# Substitutions in an antibody Fv against a CoA-binding protein

The target is a CoA-binding protein from Bacteroidota.

Target sequence: MRESKRTLVIGATPKPERYAYMATEMLHDFGHEVIPYGIKKGAIGEFTILNEWPTDDNFDTITLYINPNIQENFYDRILALKPNRIIFNPGTENLVLTKMAQSQNIVTLEACTLVLLRTNQY

Starting antibody Fv, with each chain numbered sequentially: VH: QVQLVESGGGVVQPGRSLRLSCAASGFTFSSYGMHWVRQAPGKGLEWVAVILVVKNNKYSVDSVKGRFTISRDNSKNTLFLQMNSLRAEDTAVYYCAKDLEASSVFKYMDVWGQGTTVTVSS VL: QSVLTQPPSVSAAPGQKVTISCSGSSSLFEFGFVSWYQQLPGTAPKLLIYDVSKRPSGIPDRFSGSKSGTSTTLGITGLQTGDEADYYCGTLDLMTADLVFGGGTKLTVL

Modelled complex:
Amino acid sequence: MRESKRTLVIGATPKPERYAYMATEMLHDFGHEVIPYGIKKGAIGEFTILNEWPTDDNFDTITLYINPNIQENFYDRILALKPNRIIFNPGTENLVLTKMAQSQNIVTLEACTLVLLRTNQY
Amino acid sequence: QVQLVESGGGVVQPGRSLRLSCAASGFTFSSYGMHWVRQAPGKGLEWVAVILVVKNNKYSVDSVKGRFTISRDNSKNTLFLQMNSLRAEDTAVYYCAKDLEASSVFKYMDVWGQGTTVTVSS
Amino acid sequence: QSVLTQPPSVSAAPGQKVTISCSGSSSLFEFGFVSWYQQLPGTAPKLLIYDVSKRPSGIPDRFSGSKSGTSTTLGITGLQTGDEADYYCGTLDLMTADLVFGGGTKLTVL
């Protein structure tokens, strides 16, 4: 049985040329439960972009498509979700959030979600 | 210092198989991703495949998928490329290359071998 | 067909400066995984530039790299006859996980 890694995609957008859009679709195609979250309204295929912060979720992974300045508004909320892993996609690397997450035994990874999926590293 | 030495090239008929080897020395082989890159006569470079530090974490270009298999034996510091169902267009010098970073992410190839020649002709 | 486009050749006199361009879609260069490789005649490629503009140990500072929009550029100053080689740009295509190379540029030092 294949294990789904329930994933919150932060920085989702309805623009199909953006990496967060592609990551949402690829996570689903690879058998992962995916929740796209962002400030932009719309959909990614059949997934409606969540505009309100999830409150009681059992996420395995949070994958970030927001820059470090925007991330500052999310530190406490991200850590309160207690994910097993946070992925910092290119352009989102943040030493402050990394150290905070590591102090709570959350695995942090600087990588591209699409590459991790295609190379069987997810 | 860091050295990569390829072997196993030769002249074979279409449809046959070859196995290339790359002997590594001068670095902690098990800590780095490894690549195969080929160059057809008079042509440019073409990336073929990568294998990361976990041996099941590997990926290859579409034109060789299903025919070529990259593998590694960390106990022998050796990278392999098993090439099956060879075609005339696989004729090239095959280089092995070390990824620059000691991580599961692959981007840059800092050390290259001198290459081994594969010729596929009837 | 490469998704990265380079001029097939460039030339300049010894002591001069030359630039070699590498063009592609904006998504290929958005996050700066650009590398440049030198291939001297009859030899294996050698990494000159990584991460757009960083030089590995042993590469002189007369080799430089930069990025702008849909292109990246290798700069070589103080040209020497020993710089005569093929030069390849490379990047990681984040959509496919393929490492991709440009078609190469032959530098002639006249």
């Amino acid at each position: 049985m294949r294990e789904s890694k329930r994933t919150l995609v932060i920085g989702a957008t309805p623009k199909p040329e953006r990496y967060a859009y592609m990551a949402t679709e690829m996570l689903h195609d690879f058998g992962h439960e995916v929740i796209p979250y962002g400030i932009k309204k719309g959909a990614i295929g059949e997934f409606t972009i969540l505009n309100e912060w999830p409150t009681d979720d059992n996420f395995d992974t949070i994958t970030l498509y927001i820059n470090p300045n925007i991330q500052e508004n999310f530190y406490d909320r991200i850590l309160a979700l207690k994910p097993n892993r946070i992925i910092f996609n290119p352009g989102t690397e943040n030493l402050v959030l990394t150290k905070m997450a590591q102090s709570q035994n959350i695995v942090t990874l600087e990588a591209c979600t699409l590459v991790l999926l295609r190379t069987n590293q997810y | 210092q860091v050295q990569l030495v390829e072997s196993g090239g030769g002249v074979v008929q279409p449809g046959r198989s070859l196995r290339l080897s790359c002997a590594a020395s001068g670095f902690t082989f098990s800590s780095y991703g490894m690549h195969w890159v080929r160059q057809a006569p008079g042509k440019g470079l073409e990336w073929v495949a990568v294998i990361l530090v976990v041996k099941n974490n590997k990926y290859s270009v579409d034109s060789v998928k299903g025919r070529f298999t990259i593998s590694r034996d960390n106990s022998k510091n050796t990278l392999f490329l098993q090439m099956n169902s060879l075609r005339a267009e696989d004729t090239a010098v095959y280089y092995c290359a070390k990824d620059l970073e000691a991580s599961s992410v692959f981007k840059y190839m800092d050390v290259w071998g001198q290459g081994t020649t594969v010729t596929v002709s009837s | 067909q490469s998704v990265l486009t380079q001029p097939p050749s460039v030339s300049a006199a010894p002591g001069q400066k030359v630039t070699i361009s590498c063009s592609g879609s904006s998504s290929l260069f958005e996050f700066g995984f650009v590398s440049w490789y030198q291939q001297l005649p009859g030899t294996a490629p050698k990494l000159l530039i990584y991460d757009v503009s960083k030089r590995p140990s042993g590469i002189p500072d007369r080799f430089s790299g930069s990025k702008s929009g849909t292109s990246t550029t290798l700069g070589i100053t103080g040209l020497q006859t020993g710089d005569e080689a093929d030069y390849y740009c490379g990047t990681l295509d984040l959509m496919t996980a393929d490492l991709v190379f440009g078609g190469g540029t032959k530098l002639t030092v006249l």

All structures and outcomes here are computed predictions, not experimental measurements.

## 1. Heavy-chain position 59: asparagine

Put simply, asparagine in place of heavy-chain Tyr59 is predicted to make this binder stick to the target more tightly. The tyrosine, in CDR-H2, rests against target Arg118 and Thr119, whereas asparagine only grazes them. Next door, heavy-chain Lys58 gains a backbone-to-backbone hydrogen bond with target Thr119. Removing the bulky ring probably lets the two backbones approach and pair. Asn59 is carried forward.

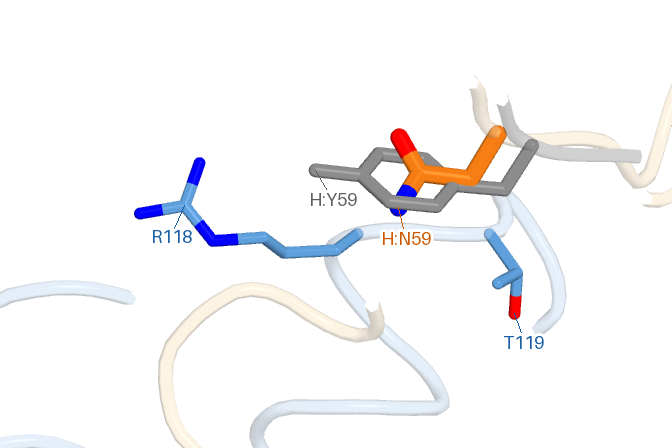
Asparagine (orange) in place of heavy-chain Tyr59 (gray), with target Arg118 and Thr119 (blue). Only one of the repeated predictions is pictured each time, with dashes for its possible hydrogen bonds; some don't hold up in repeat predictions, and the text doesn't count them.

## 2. Heavy-chain position 52: valine

Valine in place of heavy-chain Leu52 makes the modelled antibody bind far worse than the best design so far. Both side chains contact target Gln121 from CDR-H2, but the surroundings change. Heavy-chain Lys58 loses its bond to target Thr119, while heavy-chain Asn57 now touches target Asn120 and hydrogen-bonds to its backbone. The shorter, beta-branched valine may settle the loop into a less favorable position.

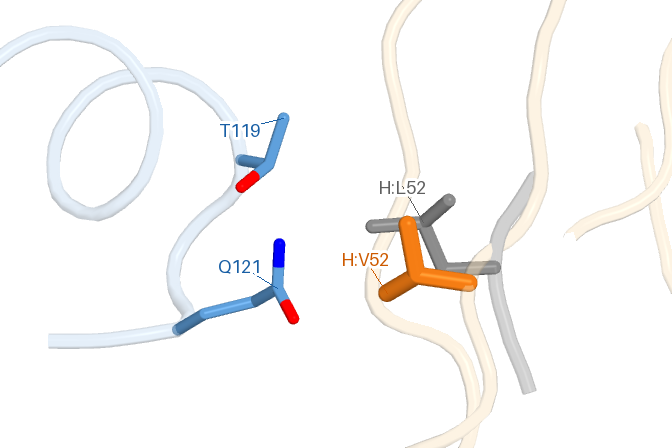
Valine in place of heavy-chain Leu52, with target Thr119 and Gln121.

## 3. Heavy-chain position 57: tyrosine

With tyrosine in place of heavy-chain Asn57, the complex shows severely impaired predicted binding. This CDR-H2 asparagine lies against target Gln121, and the variant has no reliably modelled bound arrangement. A large ring may not fit where the small amide sits, though there are no dependable new contacts to confirm this.

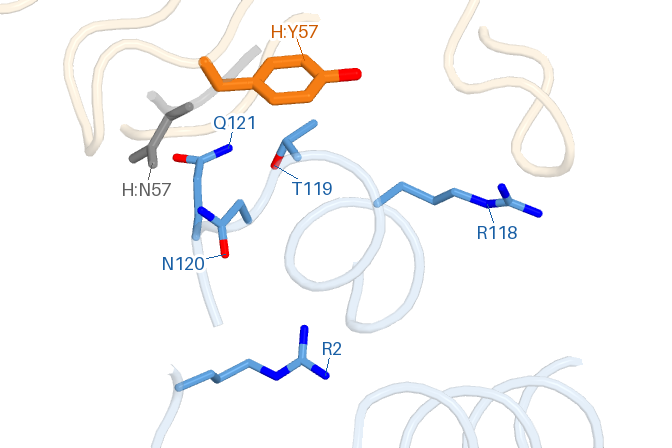
Tyrosine in place of heavy-chain Asn57, with target Arg2 and Arg118 through Gln121.

## 4. Heavy-chain position 56: leucine

For leucine in place of heavy-chain Asn56, the predicted outcome is a loss of affinity. Asn56, in CDR-H2, makes a backbone hydrogen bond to target Asn120; leucine keeps no lasting contact. As in variant 2, heavy-chain Asn57 gains a bond to the backbone of target Asn120 while heavy-chain Lys58 loses its bond to target Thr119. Asparagine adopts turn conformations more readily than leucine, so the loop's shape may be what suffers.

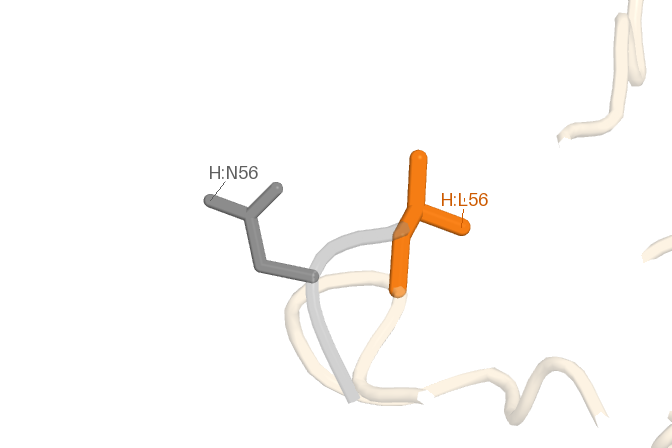
Leucine in place of heavy-chain Asn56, with the old binder laid onto the new pose and no target residue close enough to draw.

## 5. Light-chain position 96: glutamate

Introduced into this binder, glutamate in place of light-chain Thr96 is a roughly neutral change for predicted binding. The CDR-L3 threonine only brushes target Arg118, while glutamate forms a salt bridge with it. Pairing charges means shedding water and restraining flexible side chains, costs that may cancel the attraction here. Thr96 stays.

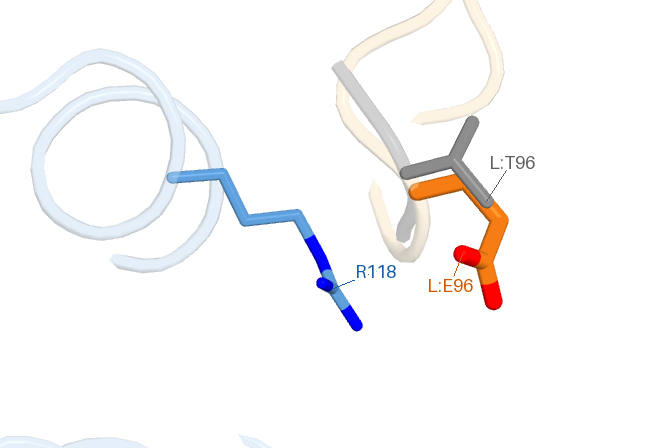
Glutamate in place of light-chain Thr96, with target Arg118.

## 6. Light-chain position 95: isoleucine

Once isoleucine stands in place of light-chain Met95, binding is expected to increase relative to the best design so far. In that design, this CDR-L3 methionine contacts target Met22 and makes a backbone hydrogen bond to target Arg118. Isoleucine keeps both and restores packing against target Tyr19, which methionine has in the starting design. Its stiffer, branched side chain may fit this hydrophobic patch more steadily. Ile95 is carried forward with heavy-chain Asn59.

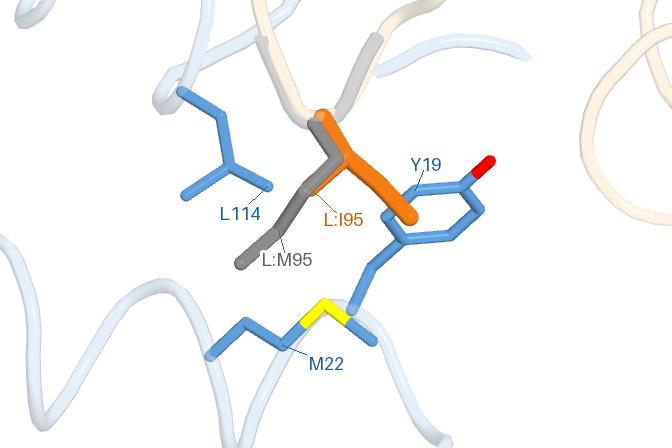
Isoleucine in place of light-chain Met95, with target Tyr19, Met22 and Leu114.

## 7. Light-chain position 96: aspartate

In short, aspartate in place of light-chain Thr96 is predicted to make the binder stick less tightly. A glancing contact with target Arg118 again becomes a salt bridge. Aspartate is shorter than glutamate and may strain CDR-L3 to make the pair, although the neighboring Ile95 also distinguishes this variant from variant 5. With neither acid does the salt bridge bring a predicted gain.

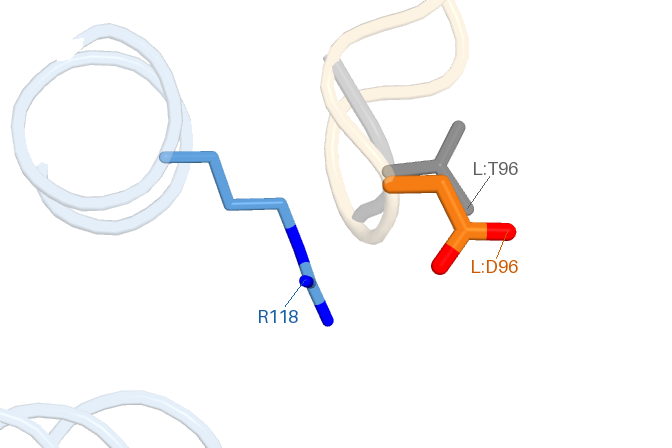
Aspartate in place of light-chain Thr96, with target Arg118.

## 8. Heavy-chain position 52: tyrosine

Tyrosine in place of heavy-chain Leu52 makes the antibody bind far worse in the prediction. Leucine sits against target Gln121, but the tyrosine variant cannot be placed on the target with confidence. Since the smaller valine also fares badly, this CDR-H2 site seems to need a particular size and shape.

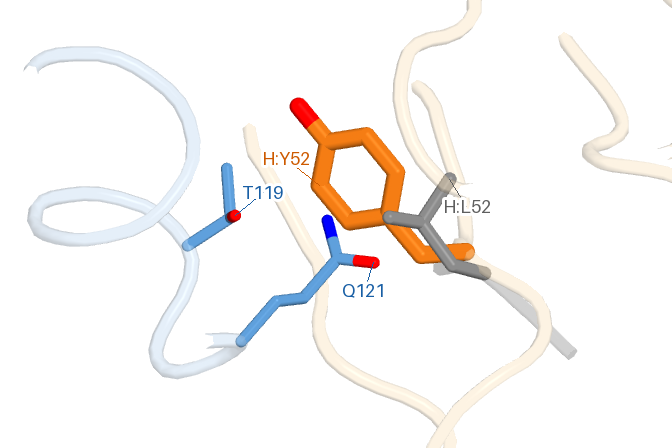
Tyrosine in place of heavy-chain Leu52, with target Thr119 and Gln121.

## 9. Light-chain position 94: phenylalanine

With phenylalanine in place of light-chain Leu94, the modelled complex shows impaired binding. The CDR-L3 leucine touches target Tyr19 and Cys112. Phenylalanine keeps these contacts and reaches target Pro90 and Val115 too, but light-chain Phe33 loses its own contact with that proline. The larger ring may crowd its neighbor, so that one residue touches more of the target while the interface fits less well.

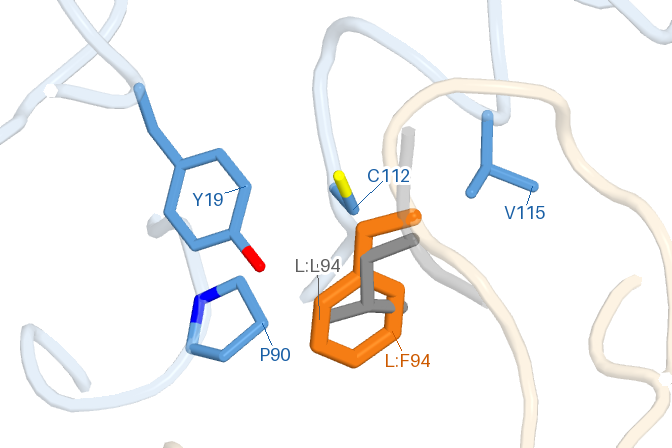
Phenylalanine in place of light-chain Leu94, with target Tyr19, Pro90, Cys112 and Val115.

## 10. Heavy-chain position 52: histidine

For histidine in place of heavy-chain Leu52, the prediction is a large loss of affinity. Where leucine leans on target Gln121, histidine yields no trustworthy bound structure to inspect. A smaller aliphatic group, a large aromatic ring and a polar ring all do poorly, which suggests that leucine's length and branching help seat CDR-H2.

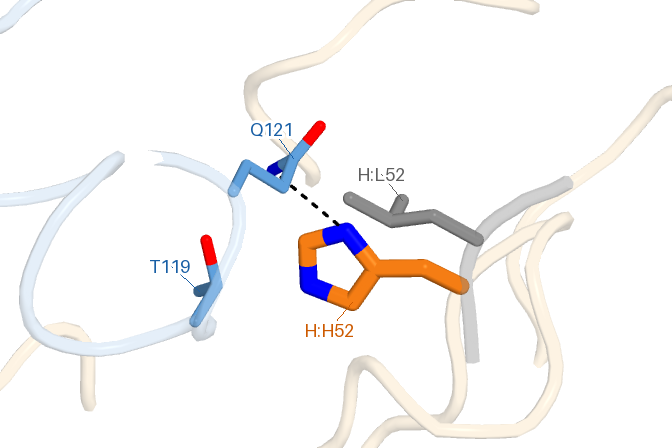
Histidine in place of heavy-chain Leu52, with target Thr119 and Gln121.

## 11. Light-chain position 33: valine

Introduced into the best design so far, valine in place of light-chain Phe33 is about neutral for computed binding. The CDR-L1 ring lies against target Pro90, and valine makes no persistent contact. That packing therefore seems dispensable, and its loss alone is unlikely to explain variant 9. The substitution is not kept.

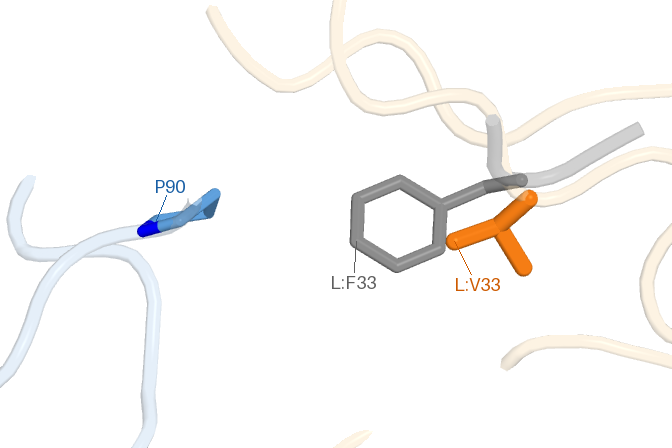
Valine in place of light-chain Phe33, with target Pro90.

## 12. Light-chain position 31: valine

Once valine is in place of light-chain Phe31, binding is expected to decrease relative to the best design so far. This CDR-L1 ring spans target Tyr19, Pro90 and Gly91, whereas valine reaches only the proline. A flat aromatic face suits both another ring and the shallow surface of a proline–glycine loop, and valine is probably too small to bridge them.

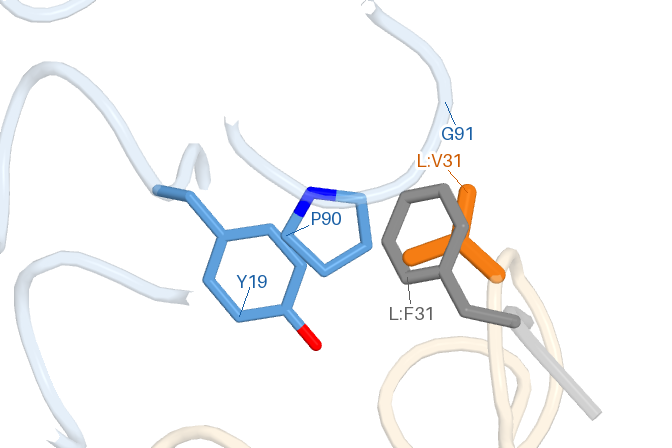
Valine in place of light-chain Phe31, with target Tyr19, Pro90 and Gly91.

## 13. Heavy-chain position 57: tyrosine, with light-chain Ile95 present

Put simply, tyrosine in place of heavy-chain Asn57 is predicted to make this binder stick far less tightly. As in variant 3, the asparagine's contact with target Gln121 gives way to a complex of uncertain geometry. The change in CDR-L3 apparently does nothing to help CDR-H2 accommodate the ring.

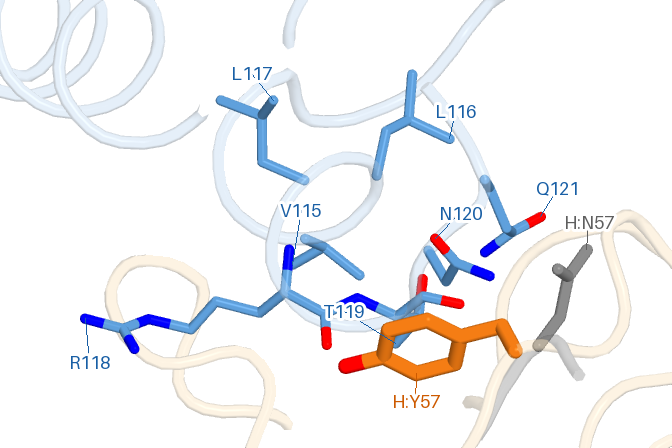
Tyrosine in place of heavy-chain Asn57, laid onto the earlier design's pose, with target Val115 through Gln121.

## 14. Heavy-chain position 58: glutamine

Glutamine in place of heavy-chain Lys58 leaves the modelled antibody binding much as before. Both residues make the same backbone-to-backbone hydrogen bond from CDR-H2 to target Thr119. That bond uses no side-chain atoms, which probably explains why the positive charge can go with little effect. Lys58 is retained.

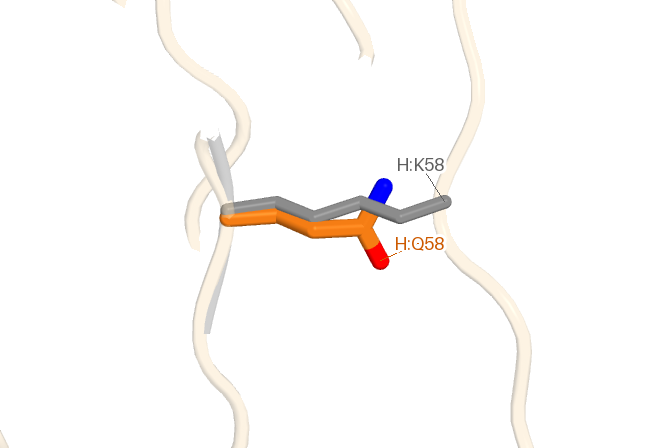
Glutamine in place of heavy-chain Lys58, with no target residue near enough to draw.

## 15. Heavy-chain position 106: glycine

With glycine in place of heavy-chain Phe106, the complex shows greatly impaired predicted binding. The CDR-H3 phenylalanine covers target Val115 and Thr119, a turn apart on one helix face. Without it, no dependable binding mode emerges. Glycine both removes the hydrophobic surface and loosens the backbone, and either effect could contribute.

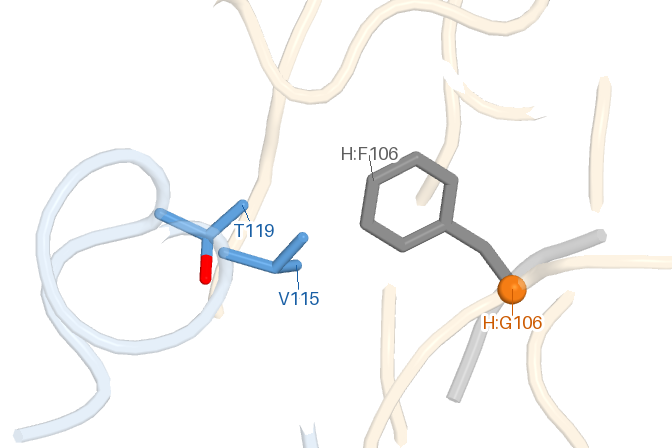
Glycine in place of heavy-chain Phe106, with target Val115 and Thr119.

## 16. Light-chain position 92: lysine

For lysine in place of light-chain Leu92, the computed outcome is a steep loss of affinity. This CDR-L3 leucine has only marginal contact with target Val115, yet the variant's position on the target becomes unclear. So little contact does not explain so large an effect. Leucine may support the surrounding loops, or lysine may bring a charge into a nonpolar space.

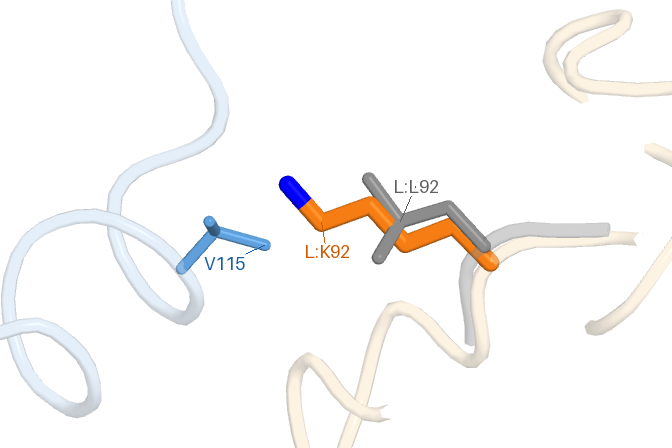
Lysine in place of light-chain Leu92, laid onto the earlier design's pose, with target Val115.

## 17. Heavy-chain position 105: leucine

Introduced into this binder, leucine in place of heavy-chain Val105 is an improvement for predicted binding. The CDR-H3 valine has no consistent contact with the target. Leucine, longer by one carbon, reaches target Val115, which heavy-chain Phe106 and light-chain Ala97 also touch. It probably buries more of this hydrophobic side chain. Leu105 is kept.

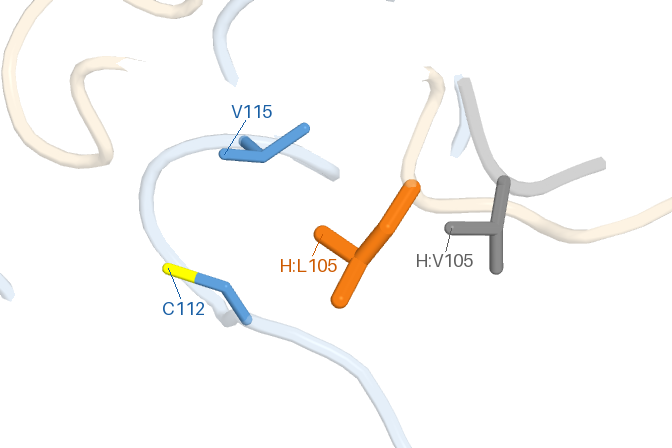
Leucine in place of heavy-chain Val105, with target Cys112 and Val115.

## What this target wants from a binder

The best design overall combines heavy-chain Asn59 and Leu105 with light-chain Ile95. It is predicted to bind far better than the starting design, and its interface is modelled with confidence.

Final sequence: VH: QVQLVESGGGVVQPGRSLRLSCAASGFTFSSYGMHWVRQAPGKGLEWVAVILVVKNNKNSVDSVKGRFTISRDNSKNTLFLQMNSLRAEDTAVYYCAKDLEASSLFKYMDVWGQGTTVTVSS VL: QSVLTQPPSVSAAPGQKVTISCSGSSSLFEFGFVSWYQQLPGTAPKLLIYDVSKRPSGIPDRFSGSKSGTSTTLGITGLQTGDEADYYCGTLDLITADLVFGGGTKLTVL

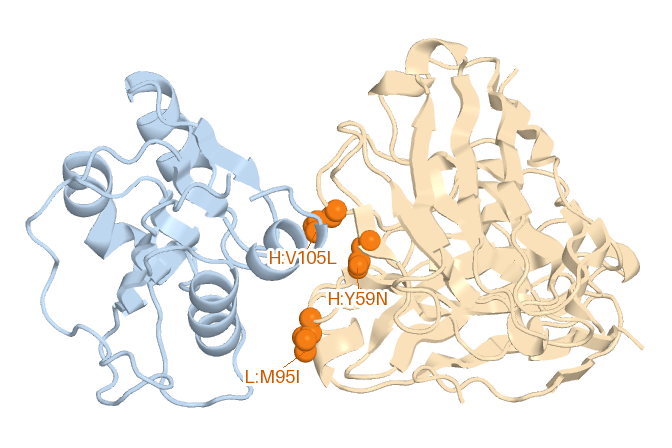
The whole final complex, with the target pale blue, the binder pale orange and the side chains that differ from the start as orange spheres.

The predictions favor well-fitted hydrophobic side chains in two areas. On the target helix bearing Val115 and Thr119, they favor the ring of heavy-chain Phe106 and, at heavy-chain position 105, an aliphatic residue with leucine's reach. Around target Tyr19, Met22 and Pro90, they favor an aromatic ring at light-chain position 31, leucine at 94 and isoleucine at 95.

Along target Thr119 to Gln121, the predictions favor a CDR-H2 loop that pairs backbone to backbone with the target. That goes with leucine at heavy-chain position 52 and small, polar asparagines at 56, 57 and 59. Heavy-chain position 58 contributes through its backbone and accepts lysine or glutamine, while light-chain position 33 tolerates the loss of its ring.

The predictions disfavor rings at heavy-chain positions 52 and 57 or light-chain position 94, and lysine at light-chain position 92. They also disfavor shrinking heavy-chain Leu52, heavy-chain Phe106 or light-chain Phe31. An acid at light-chain position 96 pairs with target Arg118 but brings no predicted benefit; the computed gains here come with nonpolar packing and a backbone hydrogen bond.